# Designing a minibinder for an HTH marR-type domain-containing protein

The surface covered by this binder is mostly helical and mixes hydrophobic side chains with charged ones. It belongs to an HTH marR-type domain-containing protein from Actinomycetes, possibly represented here by a single domain.

Target sequence: MPDQSSRASAIADLMRAGRENSRLSMVFRYAIAERLGLTVSDLECLDYLADVDSATAGQIAERTNLTTGAVTSMLRRLQQAGYLTTERDPADRRRVIVTIRPERIPELERPYERFAERVGRLIEGYRVEEVMLLVRHFGRMQAMYLAELDRLRDEDTTQSA

The binder has 63 residues and meets the target through five strands and their loops.

Starting sequence: MPRDIEIEDAYEEETDEGTYLVVFYRYRGRPKPALINLDDPSAPIVVIRVPFGGDLEIEYVPR

In silico complex, binder last:
């Protein structure tokens, strides 16, 4: 039977690793944004658009945690810089659909391209059962974060009313 | 198949929970390893992505 002291040590190691990974991930994101002459919010917007092809301004606001006004300003700036285009939604002309210019994606990827390749090789080295354990863990953490962010927004709204 | 998809490798792996198709592909040059449970067609596709400047993210893509 596993030693309770050994289990406690493993949990402490997991928590320490999780904290350091979160800190380094943030540091890396800022470093890439600076290298590209973008803000972290700009980079997050373009990252989202590169994956989903297109999105509404509302979806971008939710992803970036920016106000509608800040998103509008960001999108205008990024459009003028040639990273994205906008068009009215044919199904609802009051909505604006935002699409990344796909020819600009390699430029955005280049500063971290080697890191992304190494991550791919790391994943390839795991068995599917090991990957699925990580998927379940991060999925549960994601759900917990989303629930807590919603609670904080509800508290802000209640306090303001 | 259209839309800038490039498949780099694919293989099947048997597990105690079923047979998975493991696909290493790129979408618009961005690596996106994917896991597809071949024994449960209702299960979403698990996609692992590396965002710009990023850590790993897990996406569930409905079938």
């Amino acid at each position: 039977m596993p030693d309770q002291s050994s289990r406690a040590s493993a949990i402490a190691d997991l928590m320490r690793a999780g904290r350091e990974n979160s800190r380094l991930s943030m540091v890396f994101r800022y470093a890439i944004a600076e290298r590209l002459g973008l803000t972290v919010s700009d980079l997050e917007c373009l990252d989202y658009l590169a994956d989903v092809d297109s999105a509404t301004a509302g979806q971008i606001a939710e992803r970036t945690n920016l106000t509608t006004g800040a998103v509008t300003s960001m999108l205008r700036r990024l459009q003028q810089a040639g990273y994205l285009t906008t068009e009215r939604d044919p199904a609802d002309r009051r909505r604006v659909i935002v699409t990344i210019r796909p020819e600009r994606i390699p430029e955005l990827e280049r500063p971290y391209e080697r890191f992304a390749e190494r991550v791919g090789r790391l994943i390839e080295g795991y068995r599917v059962e090991e990957v699925m354990l990580l998927v379940r863990h991060f999925g549960r953490m994601q759900a917990m974060y989303l629930a807590e962010l919603d609670r904080l927004r509800d508290e802000d709204t209640t306090q303001s009313a | 198949m259209p839309r800038d998809i490039e498949i780099e490798d694919a293989y099947e792996e048997e597990t105690d929970e079923g047979t998975y198709l493991v696909v290493f592909y790129r979408y618009r040059g961005r690596p996106k390893p994917a896991l597809i449970n071949l024994d449960d067609p209702s299960a979403p596709i698990v996609v692992i992505r590396v965002p710009f400047g990023g850590d790993l993210e897990i996406e569930y893509v409905p079938r």

All structures and outcomes come from computation rather than experiment. Each design is made from, and compared with, the best so far, called the reference.

## 1. p.Phe52Tyr

The binder with p.Phe52Tyr is a stronger predicted hit than the start and becomes the reference. In this loop, either ring rests against target Leu43, Leu108 and Tyr112. Tyrosine gives up target Leu46, Ala50 and a backbone hydrogen bond to Tyr112, but hydrogen-bonds to target Glu109. Its hydroxyl probably suits the acidic edge of this pocket.

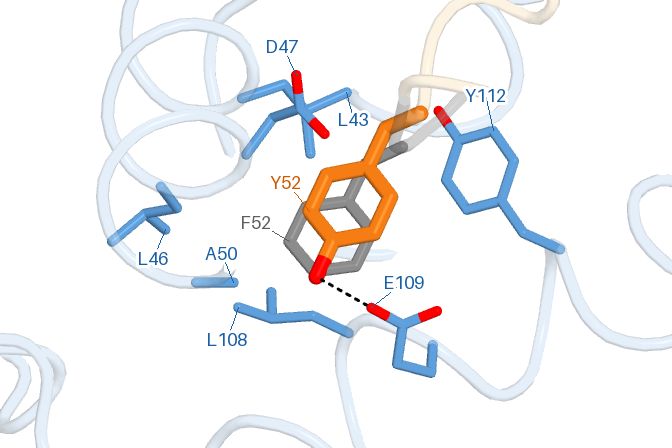
p.Phe52Tyr, with the old side chain gray, the new one orange, and target residues including Leu43, Glu109 and Tyr112 blue. Only one of the repeated predictions is pictured each time, with dashes for its possible hydrogen bonds; the description keeps to bonds found in a majority of the models.

## 2. p.Ile48Leu/p.Arg49Val

Should p.Ile48Leu/p.Arg49Val be adopted, the target is expected to be held more weakly. On strand 4, Leu48 keeps target Ile123 but loses Val135, while Val49 cannot form arginine's salt bridges to target Asp47 and Asp51. Either loss could be responsible.

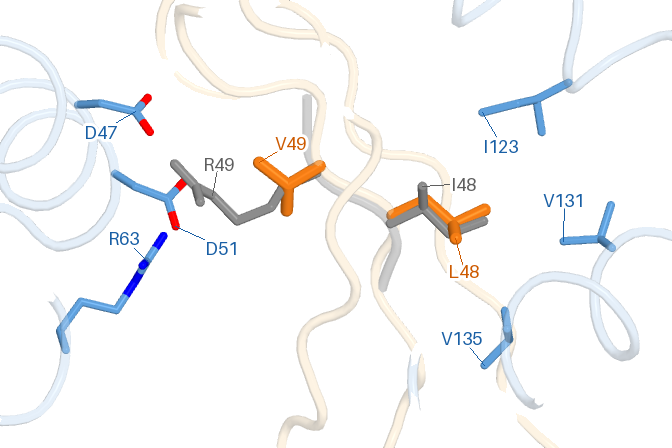
p.Ile48Leu/p.Arg49Val with target Asp47, Asp51, Ile123 and Val135.

## 3. p.Glu57Pro

Against the reference, p.Glu57Pro is predicted to be far worse. Glu57, on strand 5, forms a salt bridge with target Arg63. The proline design cannot be placed reliably on the target, so its contacts are unknown. Proline removes the charge and may also distort the strand.

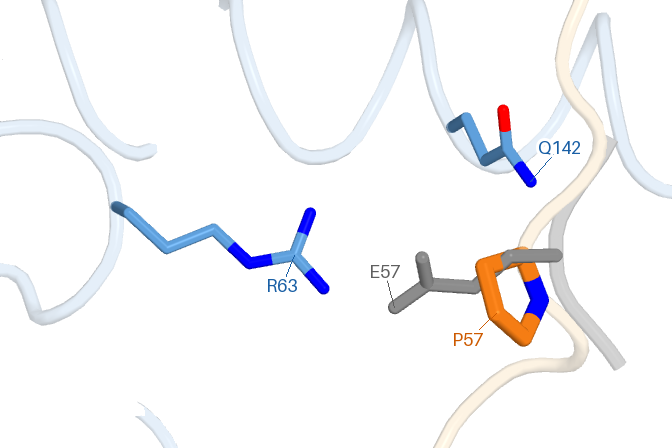
p.Glu57Pro with target Arg63 and Gln142.

## 4. p.Asp9Lys/p.Phe24Trp

As a result of p.Asp9Lys/p.Phe24Trp, predicted affinity is gained, and both replacements enter the reference. On strand 1, Lys9 turns a like-charge encounter with target Glu124 into a salt bridge. On strand 2, the larger Trp24 keeps target Ile123 and Glu124 and also reaches Gly120. Both look useful, but their contributions cannot be separated.

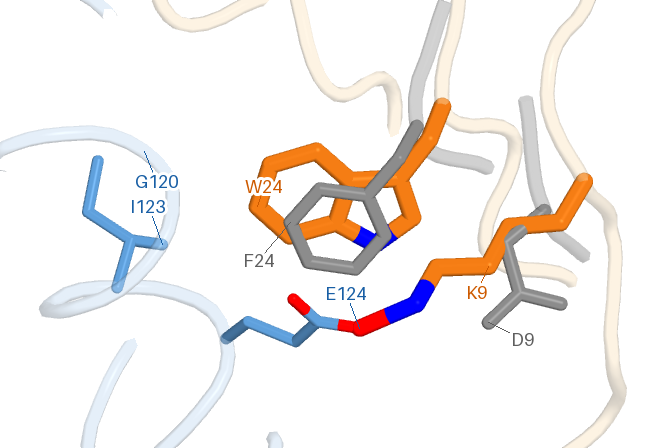
p.Asp9Lys/p.Phe24Trp with target Gly120, Ile123 and Glu124.

## 5. p.Glu13Trp

With p.Glu13Trp in place, modelled binding falls sharply. Glu13, on strand 1, lies against target Val128 and hydrogen-bonds to its backbone. Tryptophan touches target Val128 and Val131 but loses that bond, and binder Arg26 loses its bridge to target Glu117. Added hydrophobic contact apparently cannot compensate.

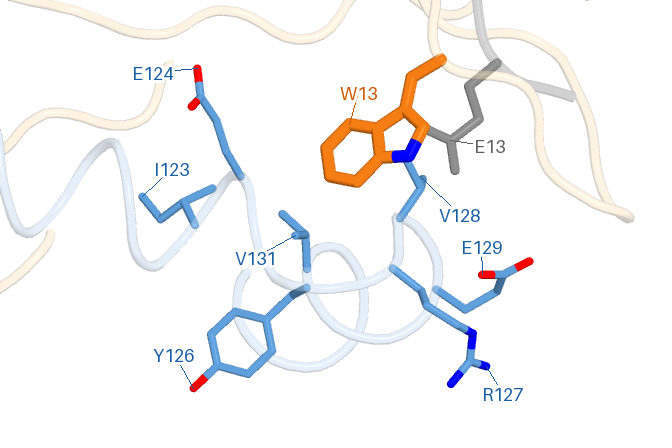
p.Glu13Trp with target Arg127, Val128, Glu129 and Val131.

## 6. p.Glu13Lys

The binder with p.Glu13Lys is a weaker predicted hit than the reference. Lysine still touches target Val128 but, like tryptophan, lacks the bond to its backbone. This suggests that the position needs a hydrogen-bond acceptor.

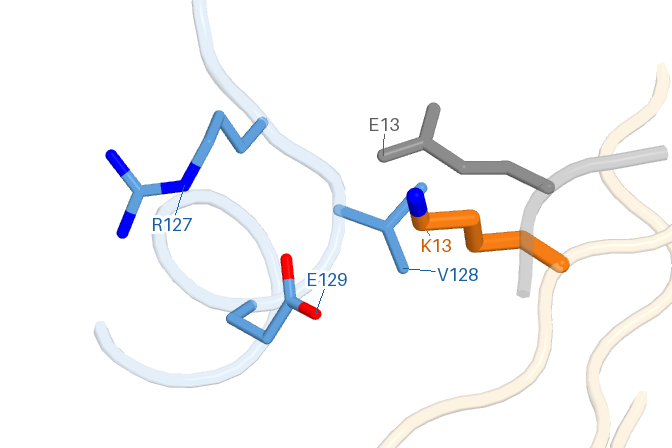
p.Glu13Lys with target Arg127, Val128 and Glu129.

## 7. p.Tyr27Arg/p.Tyr52Phe

Should p.Tyr27Arg/p.Tyr52Phe be adopted, a looser hold on the target is expected. On strand 2, Arg27 exchanges tyrosine's packing against target Asp51 for hydrogen bonds to the backbone of target Ala50 and Asp51. Phe52 forfeits the bond to target Glu109. Design 1 points to this reversal as a likely cost, leaving arginine's effect uncertain.

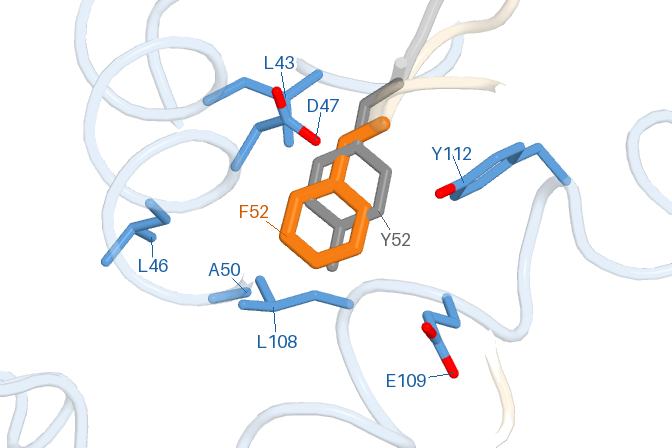
p.Tyr52Phe with target Leu46, Glu109 and Tyr112.

## 8. p.Val22Glu/p.Tyr52Gln

Compared with the reference, p.Val22Glu/p.Tyr52Gln is computed to be much worse. Val22, on strand 2, only grazes target Val128, and glutamate finds no lasting partner. Gln52 keeps target Tyr112 and bonds to the backbone of Leu108, but loses the ring's other packing. An underfilled pocket is plausible, although Glu22 may contribute.

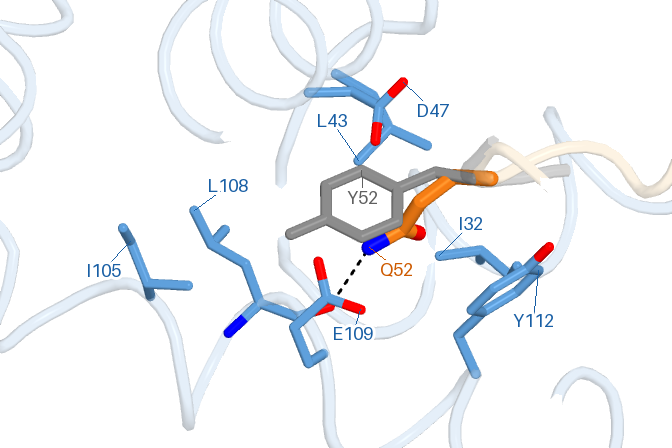
p.Tyr52Gln with target Leu43, Leu108 and Tyr112.

## 9. p.Val22Phe/p.Glu57Ser

As a result of p.Val22Phe/p.Glu57Ser, much predicted affinity is lost. Phe22 reaches target Ile123, while binder Trp24 loses it. Ser57 drops the bridge to target Arg63 and merely brushes Gln142. The missing bridge would fit design 3, but competition between the rings could also matter.

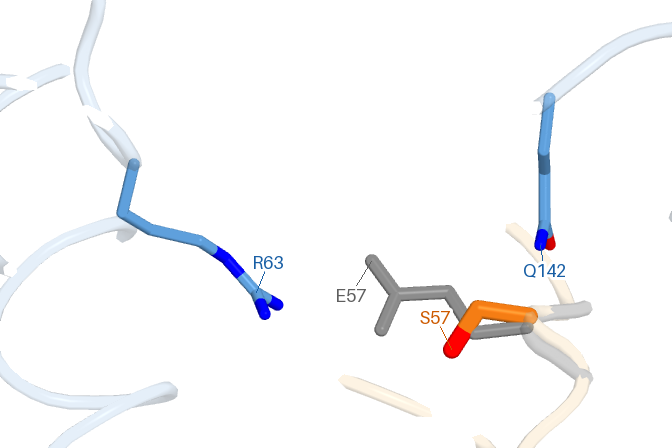
p.Glu57Ser with target Arg63 and Gln142.

## 10. p.Arg49Tyr

With p.Arg49Tyr in place, predicted binding falls. Tyrosine makes only glancing contact with target Arg63 and loses the bridges to target Asp47 and Asp51. Those bridges seem to outweigh the drawback of a positive charge near target Arg63.

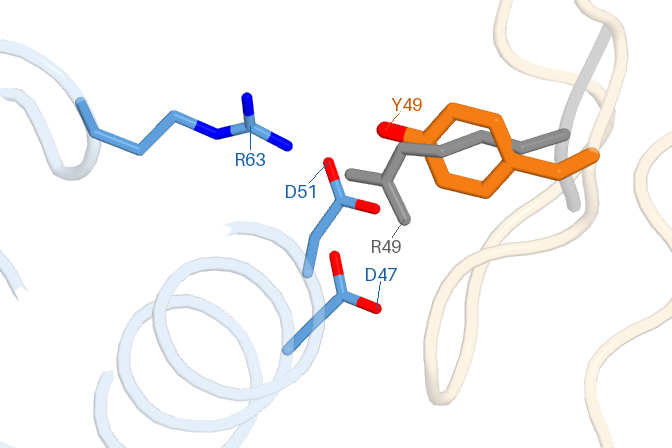
p.Arg49Tyr with target Asp47, Asp51 and Arg63.

## 11. p.Lys32His

The binder with p.Lys32His is predicted to be a comparable hit, and the reference stands. Histidine, on strand 3, loses lysine's bridge to target Asp51 and makes no stable contact. Binder Arg28 gains a bridge to the same aspartate, which may compensate.

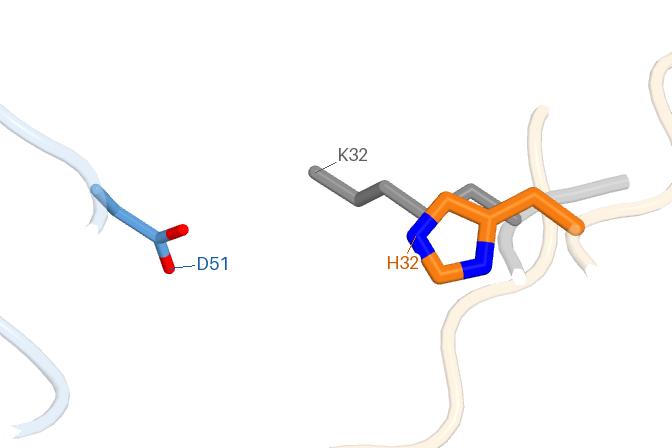
p.Lys32His with target Asp51.

## 12. p.Trp24Tyr

Should p.Trp24Tyr be adopted, the target is expected to be held less tightly. Tyrosine retains target Glu124 but loses Gly120 and Ile123. The broad indole probably covers the helix better where glycine leaves room.

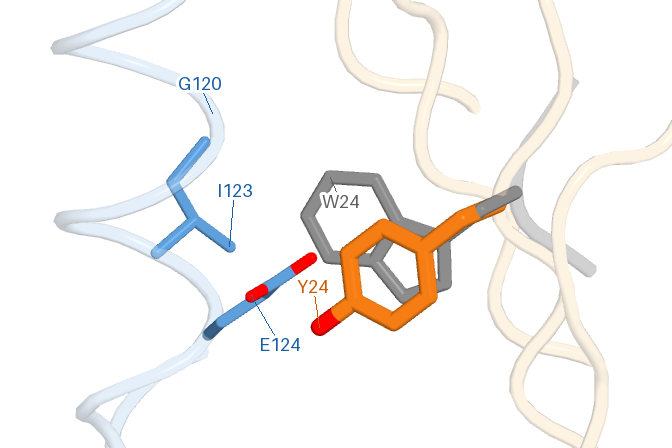
p.Trp24Tyr with target Gly120, Ile123 and Glu124.

## 13. p.Pro33Leu

Against the reference, p.Pro33Leu is predicted to be better, and it is carried forward. Proline, on strand 3, has no persistent target contact, and leucine only skims target Ile123, so direct contact explains little. The benefit may be indirect: binder Arg30 gains a hydrogen bond to the backbone of target Asp47, while binder Val50 and Tyr52 pick up target Ala116 and Leu46, respectively.

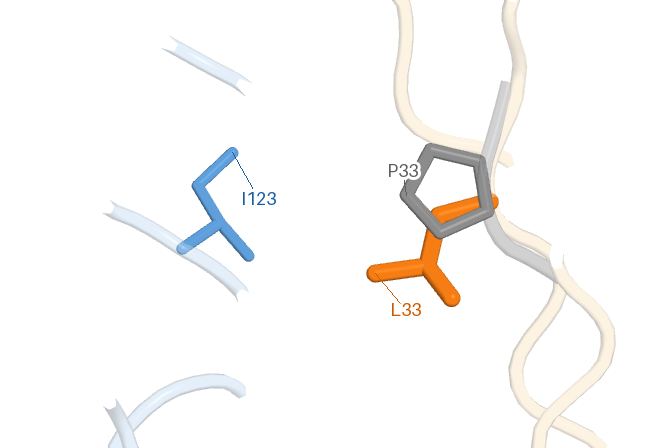
p.Pro33Leu with target Ile123.

## 14. p.Tyr60Arg

As a result of p.Tyr60Arg, predicted affinity is essentially neither gained nor lost, and tyrosine stays. On strand 5, packing against target Val135 gives way to light contact with Val135 and Arg136, suggesting that the ring is dispensable.

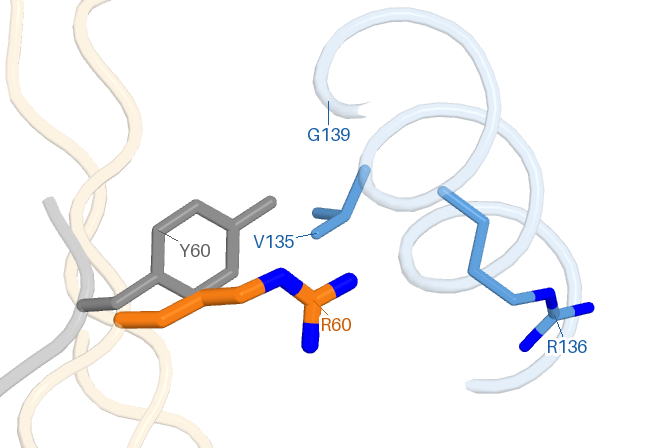
p.Tyr60Arg with target Val135, Arg136 and Gly139.

## 15. p.Arg49Asn/p.Val50Ile

With p.Arg49Asn/p.Val50Ile in place, computed binding falls. Neutral Asn49 loses the salt bridges and scarcely reaches target Asp51. In the adjoining loop, Ile50 keeps target Ala116 and Val119 but, despite its size, loses Tyr112 and Phe115. Either replacement could carry the cost.

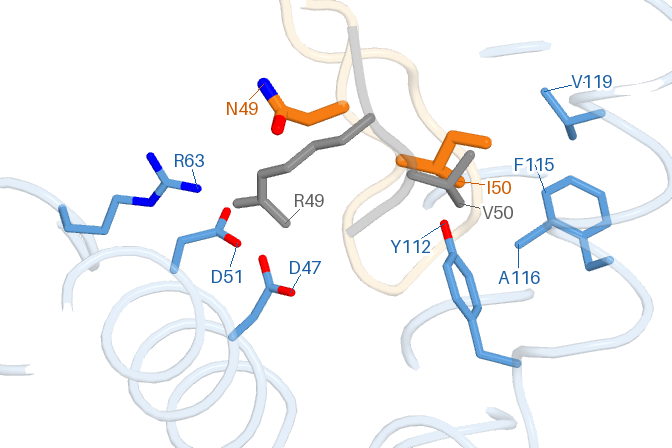
p.Arg49Asn/p.Val50Ile with target Asp47, Asp51, Tyr112 and Val119.

## 16. p.Arg49Glu

The binder with p.Arg49Glu is a far weaker predicted hit than the reference. The bridges disappear, and a negative charge now sits near target Asp51. Repulsion probably explains why this costs more than neutral tyrosine does.

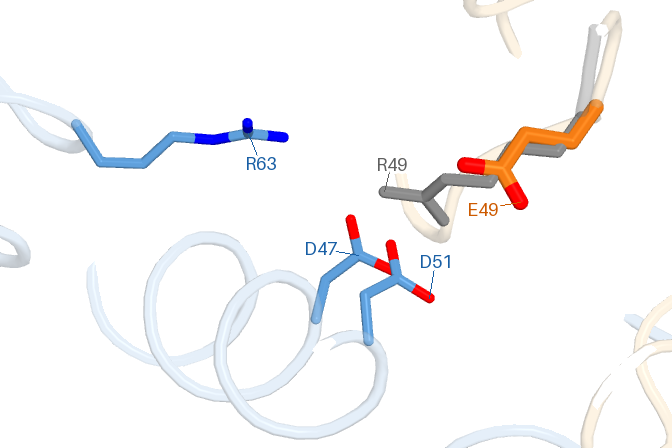
p.Arg49Glu with target Asp47, Asp51 and Arg63.

## 17. p.Lys32Ala

Should p.Lys32Ala be adopted, a much weaker hold is expected. Alanine loses the bridge to target Asp51, but so does the tolerated histidine. Here, however, binder Arg49 also loses its bridge to target Asp47 and its packing against Asp51. The small side chain may leave the surrounding charged network unsupported.

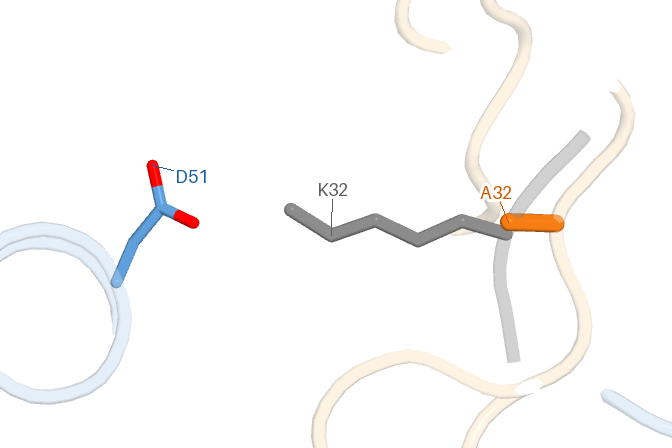
p.Lys32Ala with target Asp51.

## 18. p.Pro51Phe

Compared with the reference, p.Pro51Phe is predicted to be about equivalent and is not retained. The loop proline lightly touches target Asp47 and Tyr112, whereas phenylalanine rests on target Arg29 and Asp47. Binder Val50 meanwhile loses target Tyr112 and Phe115, so gains and losses may cancel.

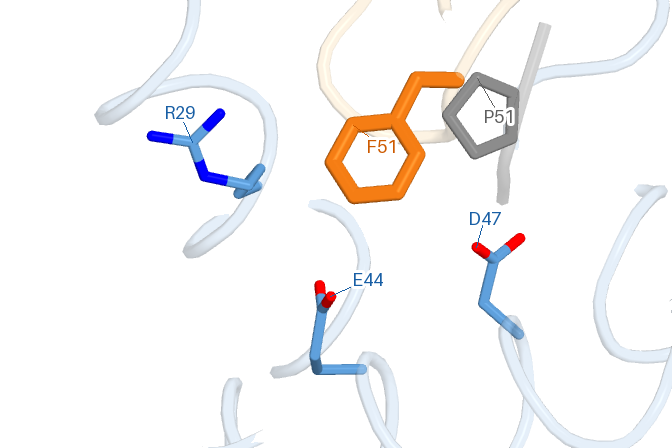
p.Pro51Phe with target Arg29, Glu44 and Asp47.

## What the target asks of a binder

Design 13 is the best overall and is predicted to bind far better than the start. It carries p.Asp9Lys/p.Phe24Trp/p.Pro33Leu/p.Phe52Tyr.

Final sequence: MPRDIEIEKAYEEETDEGTYLVVWYRYRGRPKLALINLDDPSAPIVVIRVPYGGDLEIEYVPR

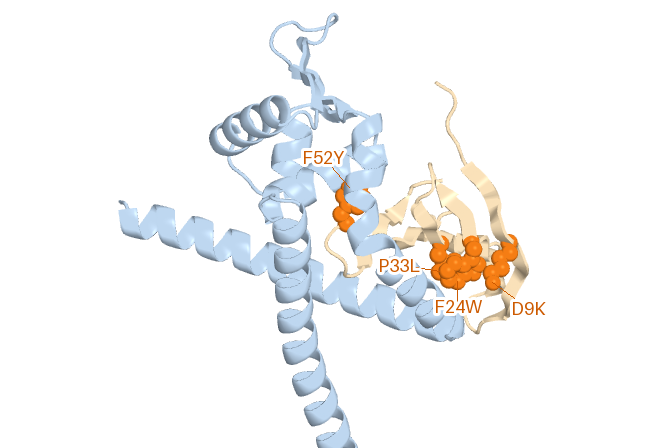
The final complex, with the target pale blue, the binder pale orange, and side chains differing from the start as orange spheres.

The predictions favor two aromatic anchors on the binder: Tyr52, which fills a pocket and bonds to target Glu109, and Trp24, which spreads over target Gly120 and Ile123. They also prefer leucine to proline at binder position 33.

Around these, they favor matched polar groups. Binder Arg49 and Lys32 face the acidic patch at target Asp47 and Asp51, and binder Glu13 accepts a hydrogen bond from the backbone of target Val128. With less direct support, binder Glu57 pairs with target Arg63, and binder Lys9 with target Glu124.

Binder positions 51 and 60 tolerate the replacements tried. The predictions argue against removing or reversing the charge at binder position 49, shrinking 32 to alanine, putting proline at 57, or trading the acceptor at 13 for bulk or positive charge.